User: An aspartate in a loop of ribonuclease VapC sits cradled by the CDR-H3 backbone of a designed antibody Fv. What surrounds it?

Target: MIGVDTNVLVRVFVDEAPEQTSAALHLLSGLSQDNPAFVGTIVLIELAWVLKRSYGFDDNAILAAVDSLLESANIEIEHADMVQAAVSTAHEHGSDLADSLIALSAVAAGASKVVTFDKNAAKRIAGMELLA

Starting design: VH: QVQLQQSDAELVKPGASVKISCKASGYTKFLLFMHWVKQKPEQGLEWIGYITYTYGDTKYNEKFKGKATLTADKSSSTAYMQLNSLTSEDSAVYFCKMNRVLYWGQGTTLTVSS VL: DIVMTQSQKFMSTSLGNRVSVTCKASQNIGNKLAWFQQKPGQSPKTLIYSATNRFSGVPDRFTGSGSGTDFTLTINNVQSEDLAEYFCQQYYNTTLTFGGGTKLEIK

In silico complex, binder last:
Amino acid sequence: MIGVDTNVLVRVFVDEAPEQTSAALHLLSGLSQDNPAFVGTIVLIELAWVLKRSYGFDDNAILAAVDSLLESANIEIEHADMVQAAVSTAHEHGSDLADSLIALSAVAAGASKVVTFDKNAAKRIAGMELLA
Amino acid sequence: QVQLQQSDAELVKPGASVKISCKASGYTKFLLFMHWVKQKPEQGLEWIGYITYTYGDTKYNEKFKGKATLTADKSSSTAYMQLNSLTSEDSAVYFCKMNRVLYWGQGTTLTVSS
Amino acid sequence: DIVMTQSQKFMSTSLGNRVSVTCKASQNIGNKLAWFQQKPGQSPKTLIYSATNRFSGVPDRFTGSGSGTDFTLTINNVQSEDLAEYFCQQYYNTTLTFGGGTKLEIK
């Protein structure tokens, strides 16, 4: 099992550095059940942020990228069921992946709600409330 | 490596529709965007739009809304562009383009002739 | 929309000379600029990405410079095979826009 850092995943989805893109894709194509890749939740959140801020991805494109990782054999996603739920919910409701993960992870830890100053998150995401 | 292979040149009559294909080959598992670009002689390159393979989400240049319809088949790594209500102004070379920077298809020449 | 402007439509030079093709963005795009070469009857080919980085296999006589809004492609020691049109493209966001192109003629 090998860990995959955010910048490797960025090269998978952003093709501006072709030698690094080739190396990243080669790594991923060589994975197996005996030697899978691990992608942590922190890496997914950083990936979403980088794709949005540095490369102008909208929320649906970010969700598509993460979903492609979830669908990939031999890539193990930390808390994959929760990440899958967050992607599906965010796509269905047009919300941010990070906010959906914040809400779902808090519920998994036994929280009754998540409080936020983000008006849009409170409006769109079940379990989030505006802290006025 | 990835290669983009487009369908053959088309000769069509005004008012018809045409569907141009672009097949990606190689390691295409994480292909997100397929872009389409129009090139008329002497007018440069115009971005038409993109489609995502995972959700089929599209984004269009406003000039091409209603003219172009983008679709994709994730299982075959093939994207399609349908052009409707063809006029002589649609005669051009059309390119598919993977993601943002790298690979261009070979181009498909569309000739609209009465 | 981010507008990309190449103010020179045509440039003429002799073999061995140095030429510079300029491109201006309507807003700050950082380094999210690519340069393409298109020879007659061919599809565009990537020369430069991230404003300054040569694509694999591109001769070192091609150099990119600039950031923000002002970008330059420089061709040193121009060769006969450099007869082409040169385009800039922004990729700051998921929409793509292109400069109008600069046709290089070799006397």
């Amino acid at each position: 099992m090998i860990g995959v850092d955010t910048n490797v995943l960025v090269r998978v989805f952003v093709d501006e550095a072709p030698e690094q893109t080739s190396a990243a894709l080669h790594l991923l194509s060589g994975l197996s059940q005996d030697n899978p890749a691990f992608v942590g939740t922190i890496v997914l959140i950083e990936l979403a942020w980088v794709l949005k801020r540095s490369y102008g991805f909208d929320d649906n494109a970010i969700l598509a990228a993460v979903d492609s990782l979830l669908e990939s054999a031999n890539i193990e996603i930390e808390h994959a069921d929760m990440v899958q739920a967050a992607v599906s919910t965010a796509h269905e409701h047009g919300s941010d992946l990070a906010d959906s993960l914040i809400a779902l992870s808090a519920v998994a830890a036994g929280a009754s709600k998540v409080v936020t100053f983000d008006k849009n998150a409170a409006k769109r995401i079940a379990g989030m409330e505006l802290l006025a | 490596q990835v290669q983009l292979q487009q369908s053959d040149a088309e000769l069509v009559k005004p008012g018809a529709s045409v569907k141009i294909s672009c097949k990606a080959s190689g390691y295409t598992k994480f292909l997100l965007f397929m872009h389409w670009v129009k090139q008329k002689p002497e007018q440069g390159l115009e971005w038409i739009g993109y489609i995502t393979y995972t959700y089929g989400d599209t984004k269009y240049n406003e000039k091409f809304k209603g003219k172009a319809t983008l679709t994709a088949d994730k299982s075959s790594s093939t994207a399609y562009m349908q052009l409707n209500s063809l006029t002589s102004e649609d005669s051009a070379v059309y390119f598919c383009k993977m993601n943002r920077v790298l690979y261009w298809g070979q181009g498909t020449t569309l000739t609209v002739s009465s | 929309d981010i507008v990309m402007t190449q103010s020179q439509k045509f440039m003429s030079t002799s073999l061995g000379n140095r030429v510079s093709v300029t491109c201006k963005a309507s807003q700050n795009i950082g380094n999210k600029l690519a340069w393409f070469q298109q020879k007659p009857g061919q599809s565009p080919k990537t020369l430069i990405y991230s404003a300054t980085n040569r694509f694999s296999g591109v001769p070192d006589r091609f150099t990119g410079s600039g950031s923000g809004t002002d970008f330059t492609l420089t061709i040193n020691n121009v060769q006969s095979e450099d007869l082409a049109e040169y385009f800039c493209q922004q990729y700051y966001n998921t929409t793509l826009t292109f400069g109008g192109g600069t046709k290089l003629e070799i006397k």

Expert: That is D15. Beside it, E16 meets VL, while F13, F57 and nearby helices offer a hydrophobic surface to CDR-H1. All structures and binding outcomes here are computed, not measured. Numbering runs sequentially along each chain, following no antibody scheme; binder residues are marked VH or VL, and unmarked ones are the target's.

User: The first step is VH Y27→I/VH F33→L/VL T94→N. VH Y27 rests on L25 and S29, VH F33 on F57 and A61, and VL T94 on F57. Would this be considered an affinity-maturing change?

Expert: No, it erodes predicted affinity. VH I27 keeps only L25, VH L33 just grazes A61, and VL N94 stays on F57. Hydrogen bonds appear to D58 and H91, but VH L32 leaves F57 and VH R100 loses its backbone bond to D15. Reduced aromatic packing may be responsible, though no substitution is isolated.

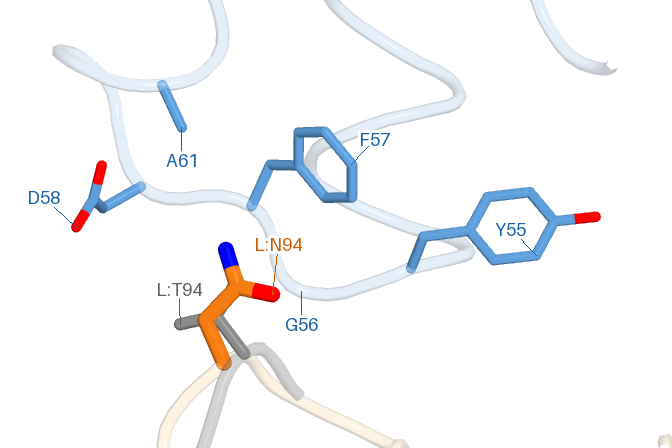
VL T94→N near target F57 and D58, with the old side chain gray, the new one orange and target residues blue. In every panel, a dashed line is a polar contact in that particular model; a bond that most other predictions lack is treated as absent in the text.

User: VH Y55 lies against L63, A64 and H91. Does VH Y55→Q leave affinity intact?

Expert: No, modelled affinity drops. Glutamine keeps H91 and hydrogen-bonds to D67 but gives up L63 and A64, and VH D57 loses its bond to N60. The new polar contact probably cannot replace a ring covering the helix.

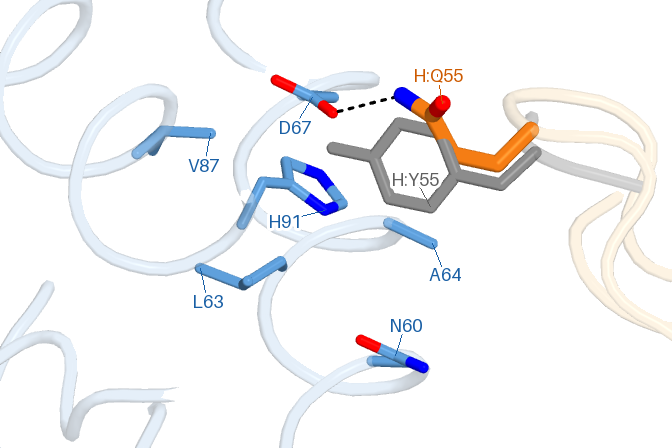
VH Y55→Q near target L63, A64, D67 and H91.

User: VH L32 nestles among F13, F57, A64 and A65. What happens to binding in the VH L32→Y variant?

Expert: It is predicted to fall sharply. No reliable bound arrangement emerges, so there are no new contacts to read. Tyrosine is plausibly too bulky and polar for this hydrophobic recess.

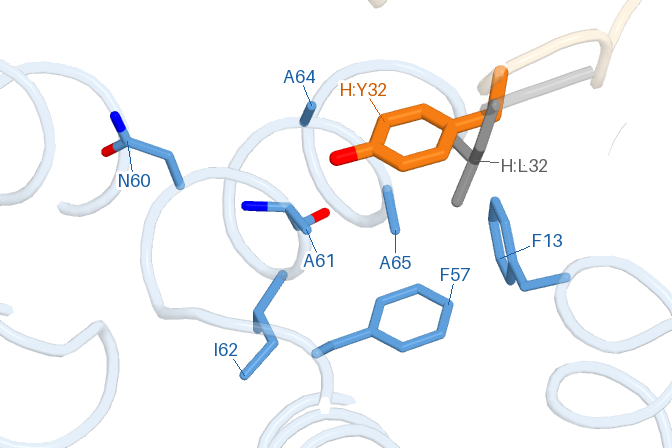
VH L32→Y near target F13, F57, A64 and A65.

User: VH T54, in CDR-H2, touches A64 and D67. Does VH T54→W bind more tightly than the incumbent, the best design so far?

Expert: No, computed binding is essentially unchanged, so the starting design stays. Tryptophan keeps both contacts, reaches S68 and E71, and hydrogen-bonds to D67. However, the VH K74 salt bridge to E71 and the VH V101 contact with E16 disappear, perhaps cancelling the gains.

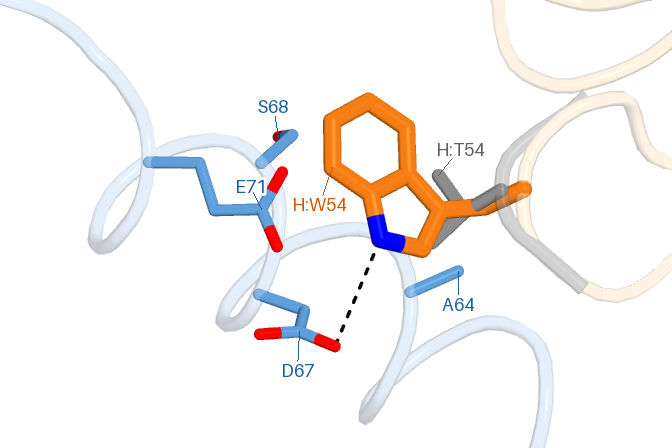
VH T54→W near target A64, D67, S68 and E71.

User: VH L32 fills its recess, VH D57 hydrogen-bonds to N60, and framework residue VL Y49 covers E16, A17 and P18. What's the verdict on VH L32→V/VH D57→F/VL Y49→R?

Expert: Unfavourable, with much weaker predicted binding and no dependable placement on the target. Shortening the leucine, removing the hydrogen-bonding group and replacing the ring could each contribute; their effects cannot be separated.

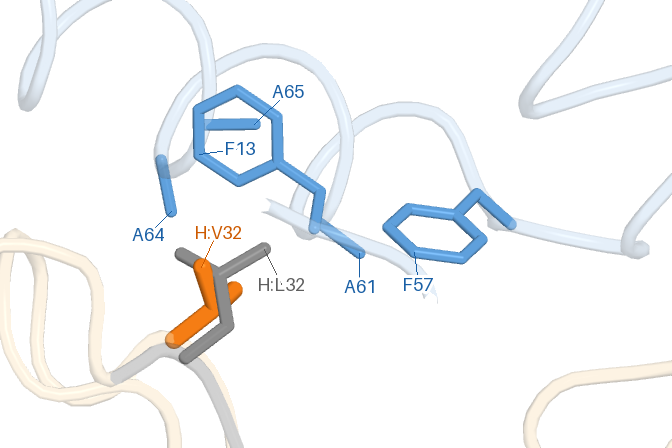
VH L32→V near target F13, F57, A64 and A65.

User: VL Y91, in CDR-L3, leans on E16. Describe how VL Y91→F binds compared with the incumbent.

Expert: It is expected to bind about as the incumbent does, and is not kept. Phenylalanine still meets E16, although VH L32 slips off F57. The hydroxyl seems to add little in this setting.

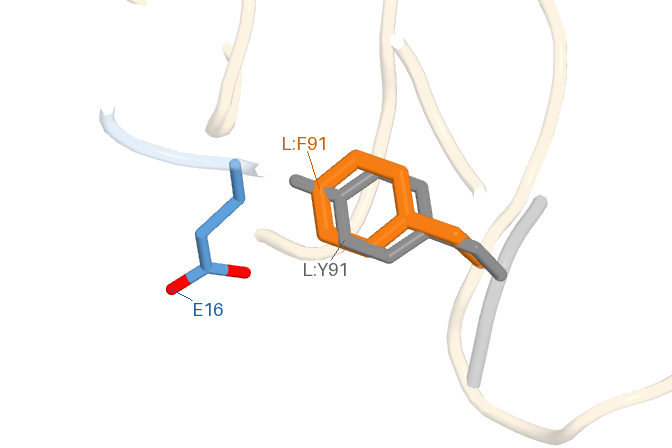
VL Y91→F beside target E16.

User: Back to VH T54, against A64 and D67. Would VH T54→V count as affinity-maturing?

Expert: Yes, it matures predicted affinity and becomes the incumbent. Valine keeps A64 and lets go of D67. It has a methyl where threonine has a hydroxyl, which probably suits the nonpolar alanine. Since tryptophan brings no net gain, a compact fit seems more useful than reach.

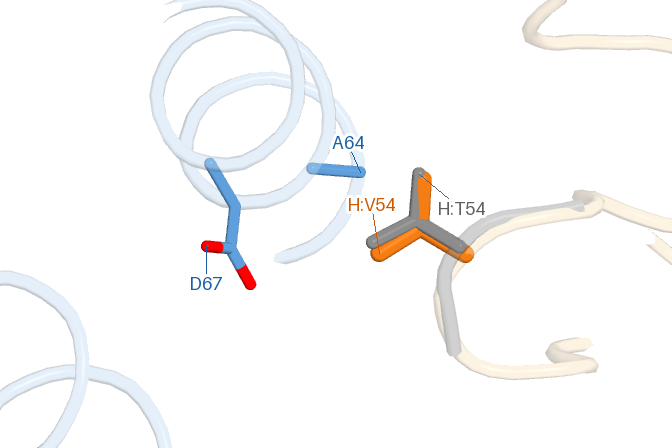
VH T54→V near target A64 and D67.

User: VL Y92, in CDR-L3, only brushes target S54, Y55 and G56. Does VL Y92→S leave affinity where it is?

Expert: No, computed affinity actually increases, and VL S92 joins VH V54 in the incumbent. Serine skims the same residues just as lightly, so the contacts do not explain the gain.

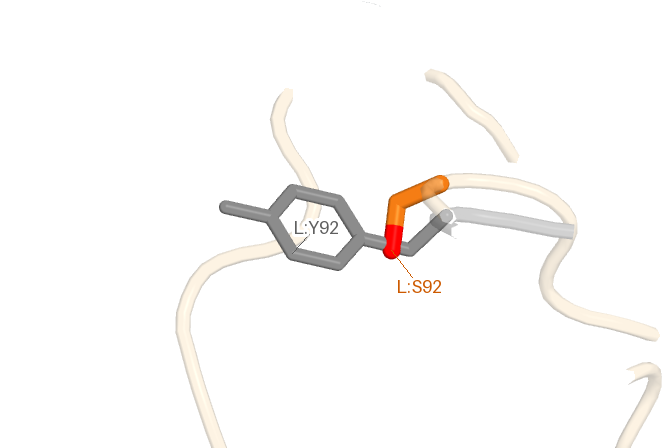
VL Y92→S, with no target residue near enough to be drawn.

User: In this incumbent, VH L32 contacts F13, A64 and A65. What happens to binding with VH L32→M?

Expert: It likely goes down, according to the prediction. Methionine holds F13 and A65 but loses A64; VH F30 also leaves I75, and VH Y55 leaves N60. Taken with the tyrosine result, this suggests the recess prefers leucine's branched shape.

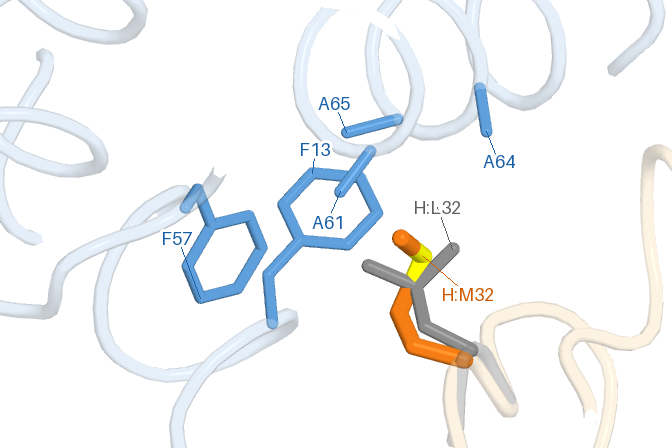
VH L32→M near target F13, A64 and A65.

User: VH F33 sits against F57 and A61. Does VH F33→Y bind more tightly than the incumbent?

Expert: No; modelled binding is far weaker. The ring keeps both partners, VH Y50 gains a hydrogen bond to D58, VH N99 reaches D15, and VH F30 loses I75. These shifts hardly explain so large a drop. One possibility is the cost of burying a hydroxyl without a partner.

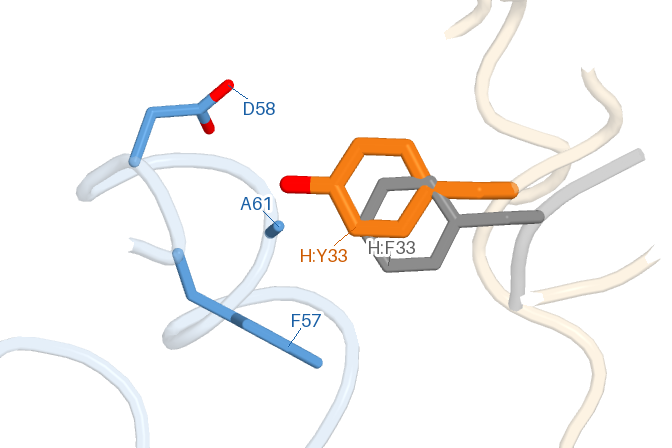
VH F33→Y near target F57, D58 and A61.

User: VH D57, in CDR-H2, hydrogen-bonds to N60. What's the verdict on VH D57→R?

Expert: Unfavourable: predicted binding is much weaker. Arginine still bonds to N60 and also lies against it, while VH Y55 loses touch with that residue. Its length or reversed charge may be at fault, but the contacts leave the cause open.

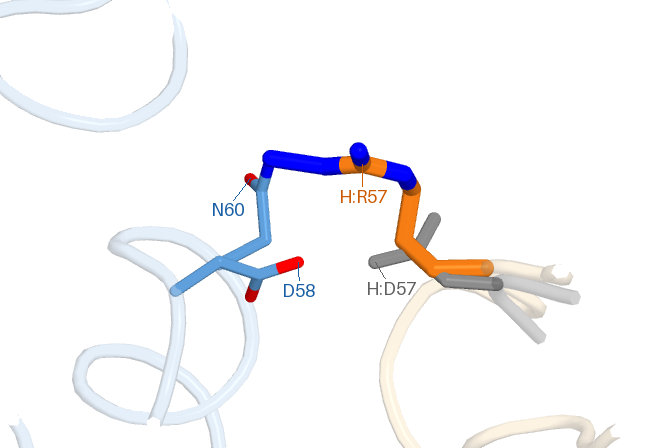
VH D57→R near target D58 and N60.

User: VH K29 touches S72, VH V101 bonds to D15 through its backbone, and both VH V101 and VL Y91 contact E16. Describe how VH K29→N/VH V101→N/VL Y91→R binds compared with the incumbent.

Expert: It is expected to bind far more weakly. VH N29 has no lasting contact, VH N101 keeps only the backbone bond, and VL R91 merely grazes D15 and target Y55. VH R100 loses its bond to D15, and VH Y55 trades its N60 contact and D67 bond for a bond to the L63 backbone. Lost packing around E16 may matter, though the blame cannot be apportioned.

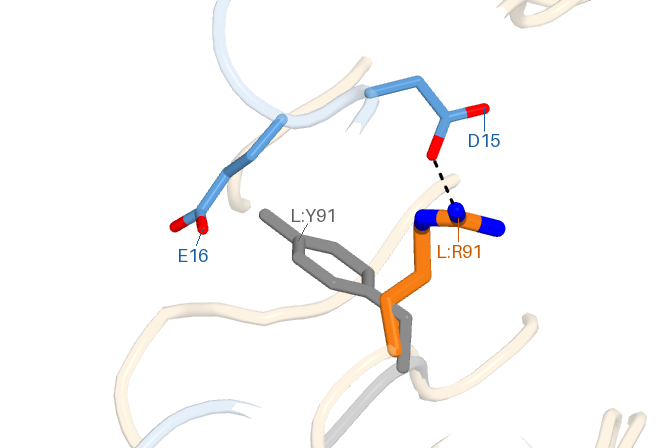
VL Y91→R near target D15 and E16.

User: The next step is VH F33→Y/VH L102→R/VL S56→D. VH F33 meets F57 and A61, VH L102 rests on D15 and P18 with a backbone bond to D15, and VL S56 scarcely reaches E19. Would this mature affinity?

Expert: No, it severely erodes predicted affinity, leaving no trustworthy complex to inspect. VH F33→Y is very damaging alone and could suffice, so the other substitutions cannot be judged.

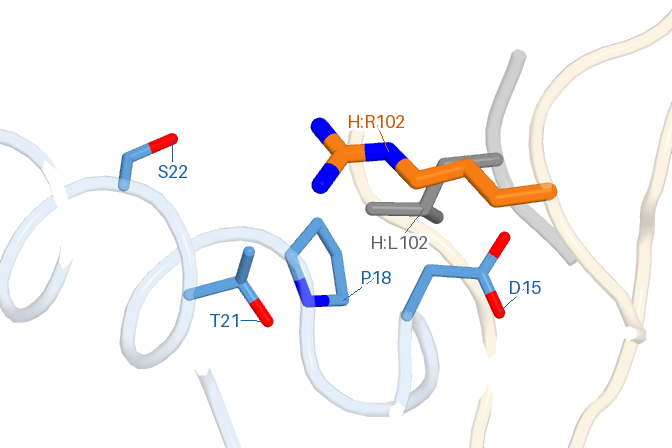
VH L102→R near target D15, P18, T21 and S22.

User: VH R100 lies against target Y55 and F57, hydrogen-bonds to that tyrosine's backbone, and uses its own backbone to bond to D15. VH L31 and VL G30 make no persistent contact. Does VH L31→M/VH R100→L/VL G30→N leave affinity unchanged?

Expert: No, modelled affinity increases, and all three substitutions enter the incumbent. VH L100 settles against V14 and target Y55, keeping the D15 bond but giving up F57 and the other hydrogen bond. VH V101 gains packing against D15, while VH Y55 leaves N60. VH M31 and VL N30 remain unengaged. A nonpolar leucine beside V14 is a plausible cause, but no variant isolates it.

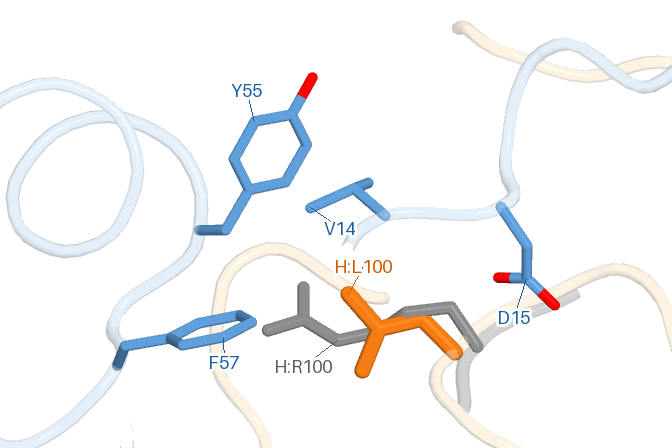
VH R100→L near target V14, D15, Y55 and F57.

User: VH Y27 now covers L25, L28 and S29; VH F33 meets F57 and A61; VH Y55 contacts L63, A64 and H91 and bonds to D67. What happens to binding with VH Y27→D/VH F33→G/VH Y55→S?

Expert: It is predicted to go down steeply. VH D27 retains only L25, VH G33 disengages, and VH S55 hardly reaches H91. Despite new packing elsewhere on N60 and D15, VH L100 and VH V101 lose their backbone bonds to D15. Removing these rings together probably strips away too much buried surface.

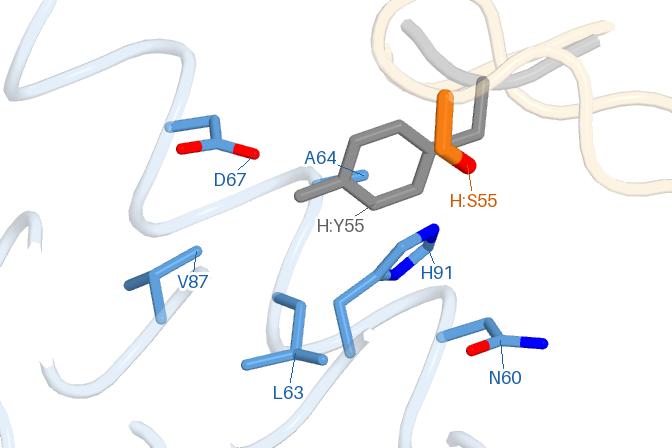
VH Y55→S near target L63, A64, D67 and H91.

User: Which design comes out best overall?

Expert: The one carrying VH L31→M/VH T54→V/VH R100→L/VL G30→N/VL Y92→S. Its predicted binding is far better than the starting design's, and its interface is modelled with confidence.

Final design: VH: QVQLQQSDAELVKPGASVKISCKASGYTKFMLFMHWVKQKPEQGLEWIGYITYVYGDTKYNEKFKGKATLTADKSSSTAYMQLNSLTSEDSAVYFCKMNLVLYWGQGTTLTVSS VL: DIVMTQSQKFMSTSLGNRVSVTCKASQNINNKLAWFQQKPGQSPKTLIYSATNRFSGVPDRFTGSGSGTDFTLTINNVQSEDLAEYFCQQYSNTTLTFGGGTKLEIK

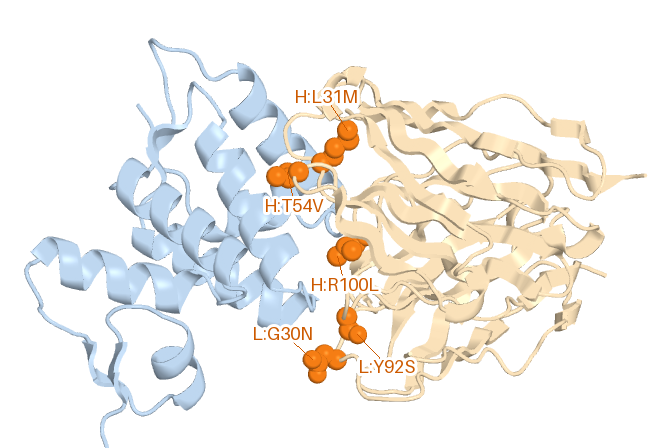
The whole final complex, with the target pale blue, the binder pale orange and side chains that differ from the start as orange spheres.

User: What does this target want from a binder?

Expert: The predictions favor a closely fitted hydrophobic CDR-H1: leucine at VH 32 against F13, A64 and A65, and phenylalanine at VH 33 against F57 and A61. VH Y27 and VH F30 extend that surface, though neither is varied alone. In CDR-H2, they favor a small nonpolar valine at VH 54, tyrosine at VH 55 across the helix, and aspartate over arginine at VH 57 beside N60.

Around D15, the preferred design offers backbone hydrogen bonds from VH 100 to 102, all with aliphatic side chains. Rings at VL 49 and VL 91 flank E16, with phenylalanine tolerated at VL 91, and serine is preferred to tyrosine at VL 92.

The predictions argue against reshaping VH L32, adding a hydroxyl to VH F33, or trading the contacting VH rings for smaller residues. Nor do the site's acidic residues make arginine a safe addition: every variant introducing one is computed to bind far more weakly, although only VH D57→R tests it alone.